The nanobody covered a surface of a bacterial nucleotidyltransferase-like protein made up of a largely nonpolar helix face, adjacent strands carrying acidic and hydrophobic side chains, and nearby loops. All structures and changes in binding described here were computed, and none was measured.

Target sequence: MDIRVEEKEYKTLLEKELERITAELKKLGAEKILLFGSYAAGREDLFTDLDIIAVLKSDLPFIERVGFIYRKIVPKVAADILVYTPEEWQTVKEKPFFKRAAAEGRVLYEKVGNGRG

Starting nanobody: QVQLQESGGGLVQAGGSLRLSCAASGTGFSIIATGWYRQAPGKEREFVAAIFRRGTTDYADSVKGRFTISRDNAKNTVYLQMNSLKPEDTAVYYCAVLVYLYDVNDIKDYWGQGTQVTVSS

Modelled complex:
Amino acid sequence: MDIRVEEKEYKTLLEKELERITAELKKLGAEKILLFGSYAAGREDLFTDLDIIAVLKSDLPFIERVGFIYRKIVPKVAADILVYTPEEWQTVKEKPFFKRAAAEGRVLYEKVGNGRG
Amino acid sequence: QVQLQESGGGLVQAGGSLRLSCAASGTGFSIIATGWYRQAPGKEREFVAAIFRRGTTDYADSVKGRFTISRDNAKNTVYLQMNSLKPEDTAVYYCAVLVYLYDVNDIKDYWGQGTQVTVSS
């Protein structure tokens, strides 16, 4: 198998998996979904992870919440899915790392009406 | 299969510092995220801080600016540096680790036994 064919097949898998993960997060009640990292920057290869932030309501503590999401989604590619409540996101989004992730990333979904100043 | 050892707790005066450690041991896993939780007498357990596989961190508002979570990947150990401690920080502190288990292709959370932190005035 040509290495370029394998990379093209993996890129297709990443695209399909991203679409699937996004849909599943919306079903779970996500209010915002942000893609960041190397995939968002267009640098896909055989080692590319999906880096995702999801904002959704949850009564679970942070680590258990992430675990619940992983068990529901069961990613088929390497994926980091960070899960924040809407209240947590208001503080977290102001941290330098997350400001840069938002500026360089892509908003995949955002519920209308959350942007009131 | 995964064992957690917490250490570093104890008695300290207000304004002092402590560093908690959470070491994960065993084989056949990789760590997705590590968190610290605490429970004071008569209160529910609350989130303190977390660090993700790629180094992203998050903190509860009550500890931000005073506590720092960090990681030594070579030792599979996560640290919680607690500075400017207050009597309100008195609690049992628990380490929680979310892992991917290779053998069963599953995700599990593991909890430490807890370590007491007491801050006197």

Residues are numbered sequentially along each chain, not by an antibody scheme. Each variant was made from the incumbent, the best design up to that point.

## Variant 1

Binding was evaluated for Arg53Ser/Arg54His/Leu98Ala, which was predicted to help. Both CDR2 arginines had formed salt bridges with target Asp49 and Asp80, and Arg54 also with Asp51. Ser53 only grazed Asp80, whereas His54 hydrogen-bonded to it and packed against target Ala78. In CDR3, Ala98 largely gave up leucine's packing on target Val66 and Gly67, while binder Asp106 gained a salt bridge to target Arg71. The smaller residues may have let the binder settle differently. All three were carried forward.

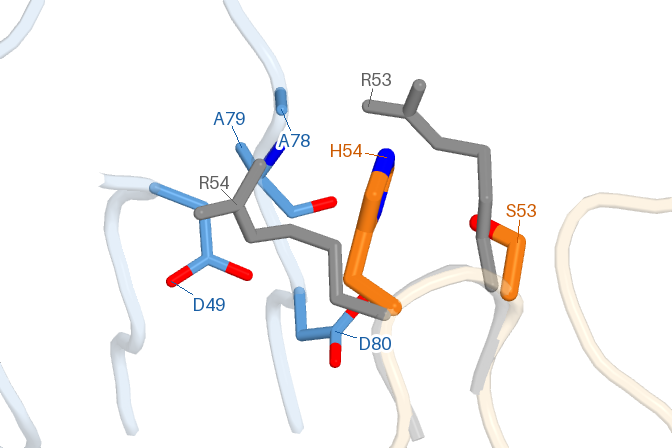
Arg54His and Arg53Ser near target Asp49, Ala78 and Asp80, with the old binder laid onto the new pose (old side chains gray, new orange, target blue). Here and below, any dashes link polar atoms that lie close in one sampled model; the description keeps to bonds found in a majority of the models.

## Variant 2

Judged against the incumbent, Thr56Arg/Asp58Trp/Asp106Gln conferred greatly diminished predicted binding, and no reliable pose emerged. In CDR2, Thr56 had hydrogen-bonded to target Asp80, and Asp58 to target Tyr84. The changes also removed the charges with which Asp58 and CDR3 Asp106 had paired with target Lys95 and Arg71. Their separate effects could not be distinguished.

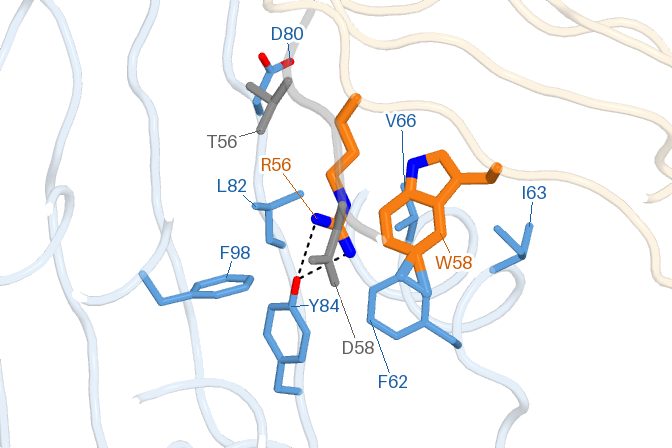
Thr56Arg and Asp58Trp near target Phe62, Asp80, Leu82 and Tyr84.

## Variant 3

If tested, Ala50Lys/Tyr59Arg/Asp109Asn should come out far behind the incumbent. The complex could not be modelled with confidence. In CDR2, Ala50 had packed against target Phe62, and the Tyr59 backbone had hydrogen-bonded to target Lys95. Asp109 in CDR3 had rested on target Glu64. Forcing a long, charged lysine against Phe62 was one plausible cause.

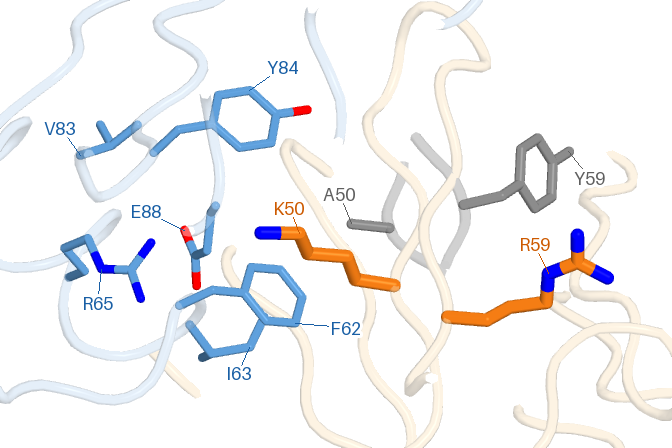
Ala50Lys and Tyr59Arg near target Phe62, Ile63 and Tyr84.

## Variant 4

In terms of predicted binding, Phe52Leu/Asp58Asn was an improvement over the incumbent. Within CDR2, Leu52 kept phenylalanine's contacts with target Phe62, Val66, Asp80, Ile81 and Leu82. Asn58 lost the salt bridge to target Lys95, but retained the Tyr84 hydrogen bond and packed against Phe62. Binder Gly55 gained a backbone hydrogen bond to target Asp80, and framework Tyr37 a hydrogen bond to target Glu64, although a few other contacts lapsed. The pair perhaps seated CDR2 better, and both were kept.

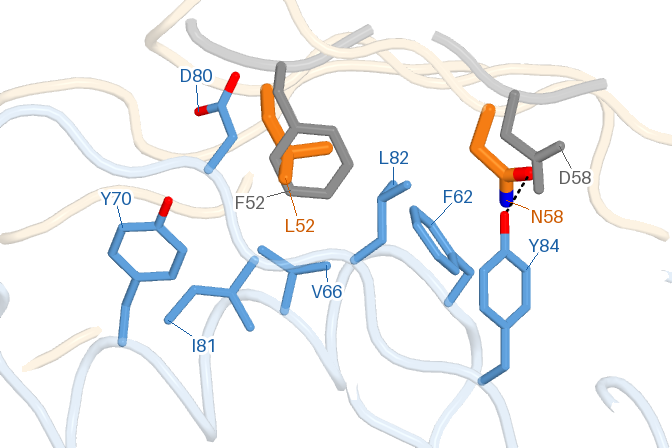
Phe52Leu and Asp58Asn near target Phe62, Val66, Leu82 and Tyr84.

## Variant 5

Thr56Arg alone was expected to raise affinity for the target. At this CDR2 position, threonine had hydrogen-bonded to target Asp51 and Asp80. Arginine kept the backbone bond to Asp80 and the packing on Leu82, formed a salt bridge with Asp51 and reached target Phe36. Its long, positively charged side chain apparently suited this acidic site with nonpolar edges, and it was retained. Variant 2 had therefore probably suffered from its other changes or its different background.

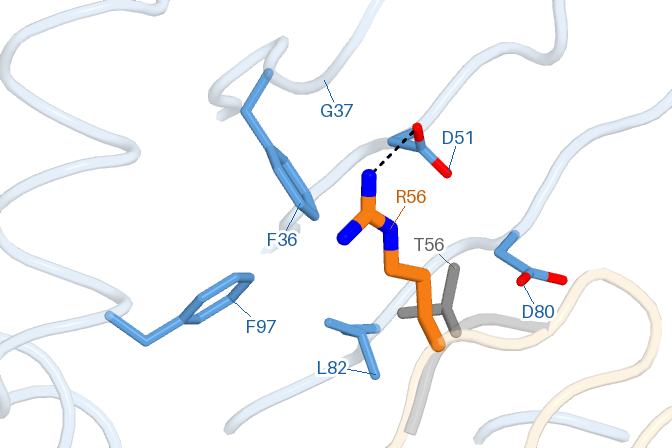
Thr56Arg near target Phe36, Asp51, Asp80 and Leu82.

## Variant 6

Ile107Val was scored as a probable gain in predicted binding. Like isoleucine, the CDR3 valine packed against target Gly67 and Arg71, and binder Tyr100 now packed against target Tyr70. Removing one methylene may have let the loop lie closer to the helix. This variant became the incumbent.

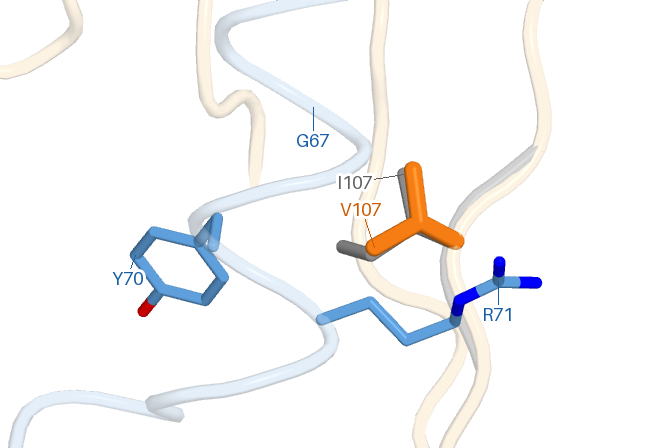
Ile107Val near target Gly67, Tyr70 and Arg71.

## Variant 7

Binding was evaluated for Gly35Thr/Arg56Tyr/Ala96Arg, which was predicted to hurt severely, leaving no dependable pose. Gly35 in CDR1 and Ala96 in CDR3 had only brushed target Ile63, so larger residues may have crowded it. Tyrosine also could not reproduce the salt bridge from binder Arg56 to target Asp51.

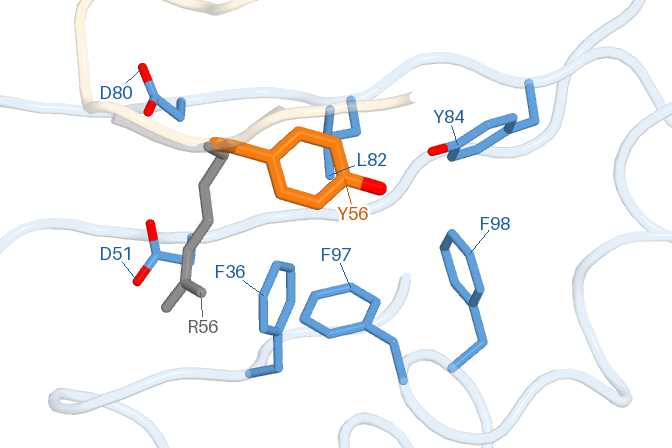
Arg56Tyr near target Phe36, Asp51 and Asp80, with the variant laid onto the earlier design's pose.

## Variant 8

Relative to the incumbent, Thr34Tyr/Ser53Tyr/Tyr100His conferred much weaker predicted binding. Tyr34 in CDR1, like threonine, scarcely met target Ile63. Tyr53 in CDR2 lost serine's backbone hydrogen bond to target Asp80, and His100 in CDR3 lost tyrosine's packing on target Tyr70 and Val74. Framework Tyr37 and Phe47 also disengaged from target Glu64 and Ile63, respectively, suggesting a wider shift.

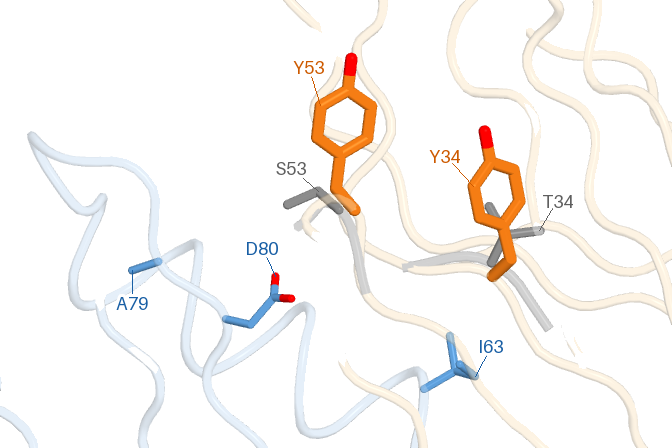
Ser53Tyr and Thr34Tyr near target Ile63, Ala79 and Asp80.

## Variant 9

In a test, Leu52Trp/Arg56His should fall well behind the incumbent. No trustworthy pose was obtained. Tryptophan may have been too large for leucine's place among target Phe62, Val66 and Leu82. Histidine, shorter than arginine and mostly neutral, was unlikely to sustain the salt bridge to target Asp51.

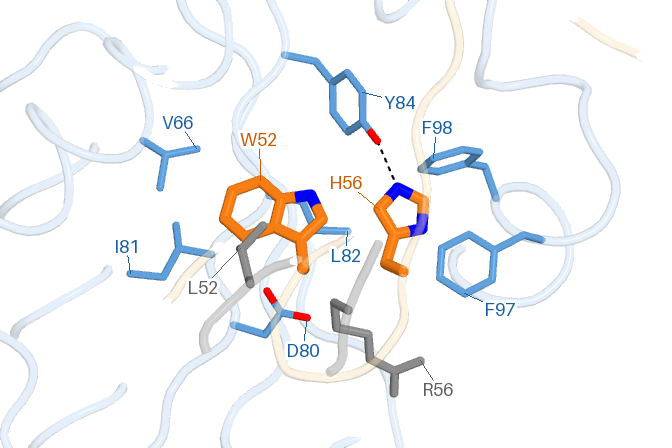
Leu52Trp and Arg56His near target Val66, Asp80 and Leu82.

## Variant 10

For predicted binding, Gly35Pro/Tyr100Arg/Asp106Phe was a long step backward, and the binder could not be placed reliably. Proline may have distorted the backbone where Gly35 had skimmed target Ile63. In CDR3, the changes removed the ring that packed on target Tyr70 and Val74 and the acid that paired with target Arg71.

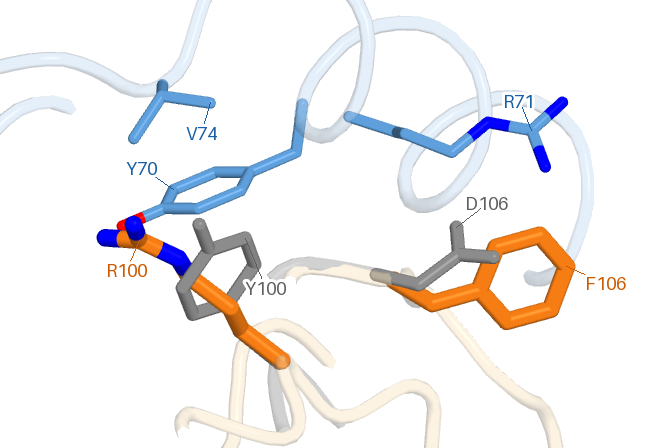
Tyr100Arg and Asp106Phe near target Tyr70, Arg71 and Val74, with the variant laid onto the earlier design's pose.

## Variant 11

Ile32Ala/Leu52His/Asn58Asp was expected to lower affinity sharply, and its pose was uncertain. Alanine shortened a CDR1 side chain that had packed on target Gly67 and Tyr70, while histidine brought polarity to leucine's mostly nonpolar site. Aspartate restored a charge where asparagine had met target Phe62 and Tyr84, although earlier incumbents had accommodated it.

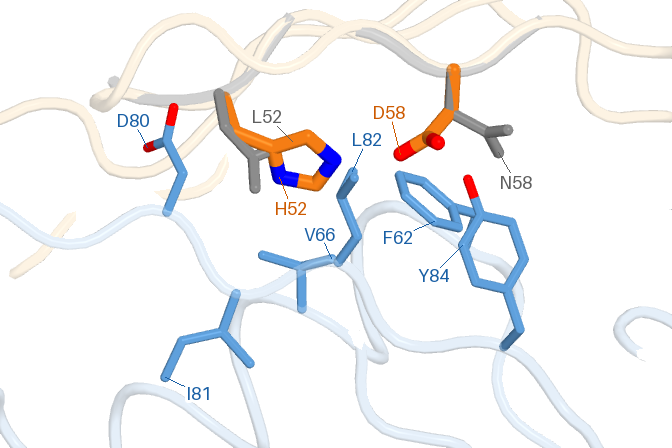
Leu52His and Asn58Asp near target Phe62, Val66 and Tyr84, with the variant laid onto the earlier design's pose.

## Variant 12

Leu52Met was assessed as probably a far worse binder. Methionine kept most of leucine's contacts but lost target Ile81, and neighboring binder Ser53 lost its backbone hydrogen bond to target Asp80. A flexible, unbranched chain may have supported CDR2 less well, although these modest differences hardly explained so large a predicted loss.

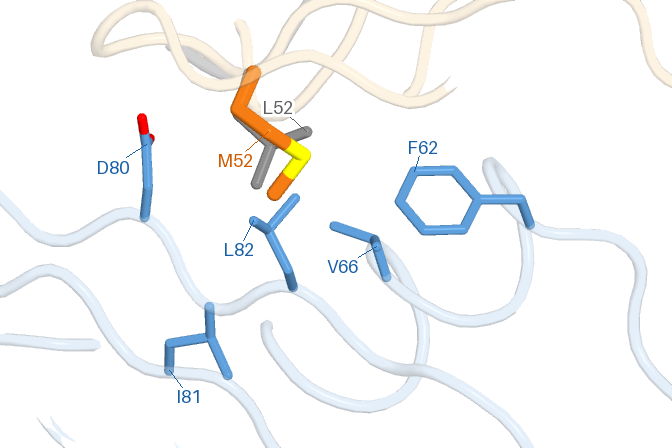
Leu52Met near target Phe62, Val66, Asp80, Ile81 and Leu82.

## Variant 13

Binding was evaluated for Leu52Arg, which was predicted to be very damaging and gave no credible pose. Although target Asp80 was close, leucine had mainly contacted target Phe62, Val66, Ile81 and Leu82. Burying a charge among them was probably too costly.

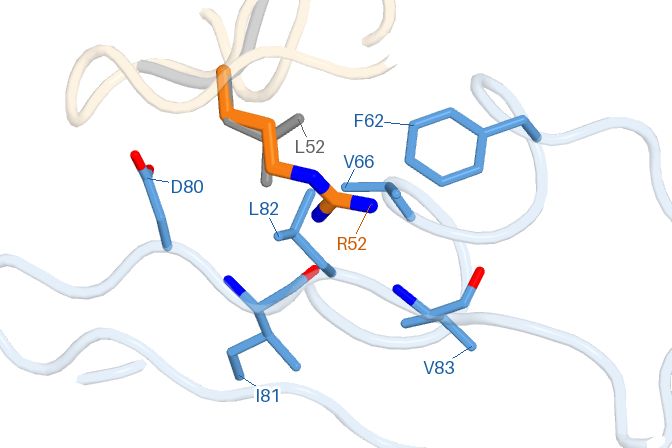
Leu52Arg near target Phe62, Val66, Asp80 and Leu82, with the variant laid onto the earlier design's pose.

## Variant 14

Compared with the incumbent, Arg56Ile/Val99Ile/Tyr100His conferred markedly poorer predicted binding. Ile56 preserved arginine's packing but lost the salt bridge to target Asp51 and the backbone bond to Asp80. CDR3 position 99 made no stable contact with either residue. As in variant 8, His100 left target Tyr70 and Val74, and the same framework contacts lapsed. The recurrence cast suspicion on Tyr100His without isolating it.

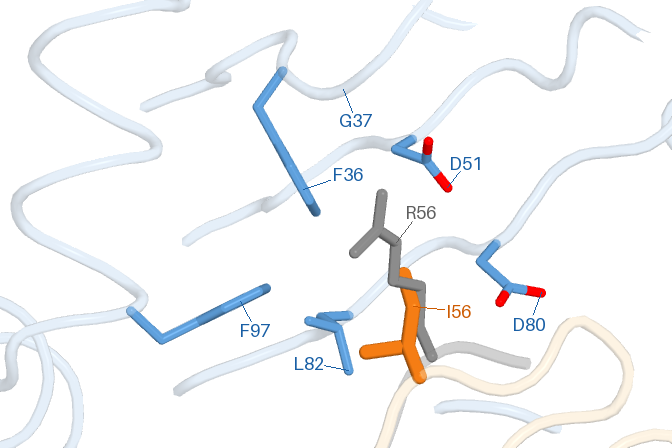
Arg56Ile near target Phe36, Asp51, Asp80 and Leu82.

## Variant 15

If tested, Asn58Leu should trail the incumbent by a wide margin. Leucine packed against target Phe62 and Leu82 but lost asparagine's packing and hydrogen bond with Tyr84. Binder Tyr37 exchanged its contacts with target Glu64 for a bond to the Phe62 backbone, and binder Phe47 left target Ile63. The Tyr84 bond, which aspartate had also made, may have helped hold the binder in register.

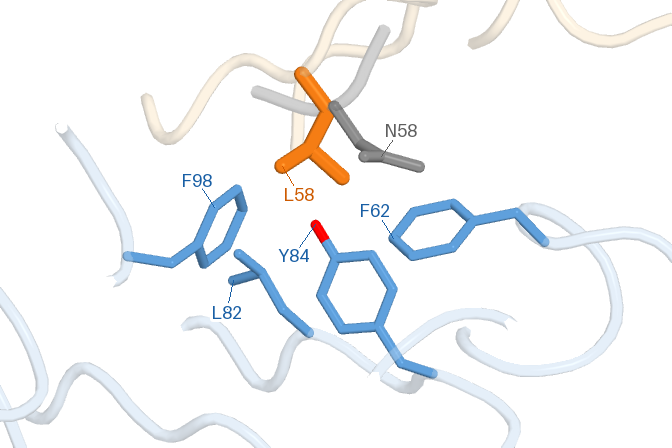
Asn58Leu near target Phe62, Leu82 and Tyr84.

## Variant 16

In predicted binding, Leu52Asn/Ser53Asn/Arg56Tyr was a major step back from the incumbent, with no well-defined pose. These CDR2 changes put an amide in leucine's hydrophobic site, enlarged the serine whose backbone had bonded to target Asp80, and removed the charge facing target Asp51. Any of them could have contributed.

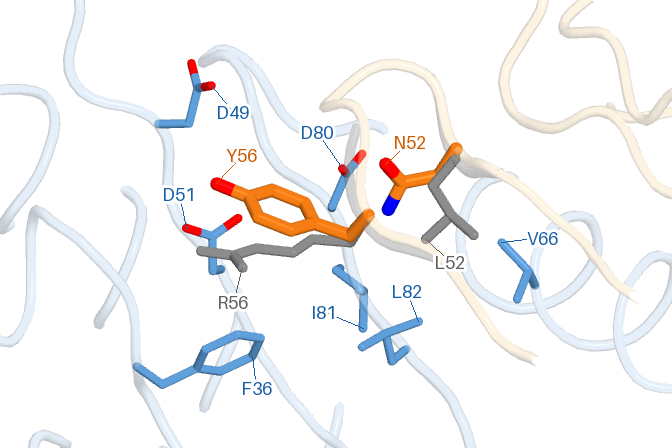
Arg56Tyr and Leu52Asn near target Asp51, Val66 and Asp80, with the variant laid onto the earlier design's pose.

## Variant 17

Ile32Thr/Ser53Lys/Val107Leu was expected to reduce affinity greatly. Thr32 kept target Tyr70 but lost Gly67. Lys53 lost serine's backbone bond to target Asp80 and formed no salt bridge in its place. Leu107 still packed on target Gly67 and Arg71, but binder Tyr100 no longer met Tyr70, consistent with the larger side chain holding CDR3 away, as isoleucine may have done.

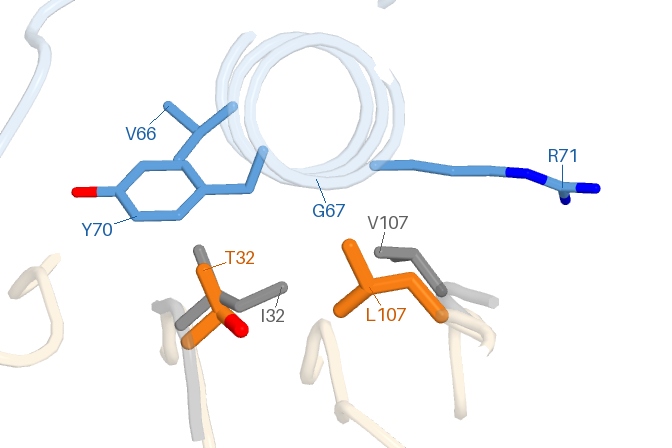
Val107Leu and Ile32Thr near target Gly67, Tyr70 and Arg71.

## The final design and the target's preferences

Variant 6 was the best design overall. It carried Phe52Leu/Arg53Ser/Arg54His/Thr56Arg/Asp58Asn/Leu98Ala/Ile107Val, had a confidently modelled interface and was predicted to bind far better than the starting nanobody.

Final sequence: QVQLQESGGGLVQAGGSLRLSCAASGTGFSIIATGWYRQAPGKEREFVAAILSHGRTNYADSVKGRFTISRDNAKNTVYLQMNSLKPEDTAVYYCAVAVYLYDVNDVKDYWGQGTQVTVSS

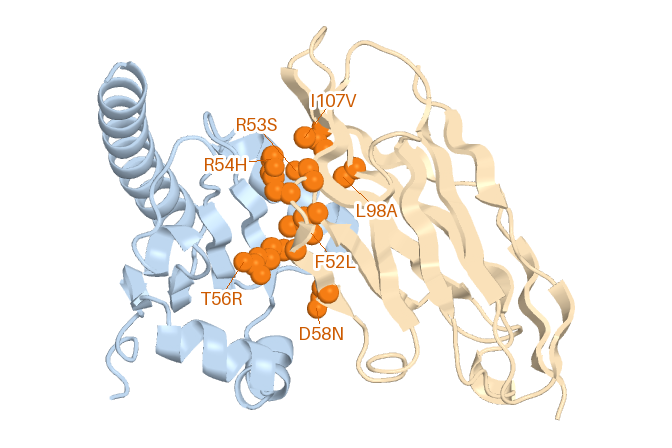
The whole final complex, with the target pale blue, the binder pale orange and the side chains that differ from the start as orange spheres.

The predictions favored a CDR2 fitted closely to the target's strands. The best-supported choices were leucine at binder position 52, among target Phe62, Val66, Ile81 and Leu82; arginine at 56, paired with target Asp51; and a small polar residue at 58, preferably asparagine, bonded to target Tyr84. Target Asp80 was held through backbone hydrogen bonds from binder residues 53 to 56, so the acidic patch did not need arginines at 53 and 54.

Along the helix, the predictions favored compact valine at binder position 107, against target Gly67 and Arg71. The preferred design also placed Ile32 and Tyr100 on target Tyr70, Asp106 opposite target Arg71, and framework Tyr37 and Phe47 over target Pro61 to Glu64, although none of these was tested alone.

The clearest changes to avoid were methionine or arginine at binder position 52 and leucine at 58. Larger residues at 35, 50 and 96, other polar or bulky residues at 52, and replacements of Ser53, Arg56 or Tyr100 were also disfavored, but only in combination with other changes.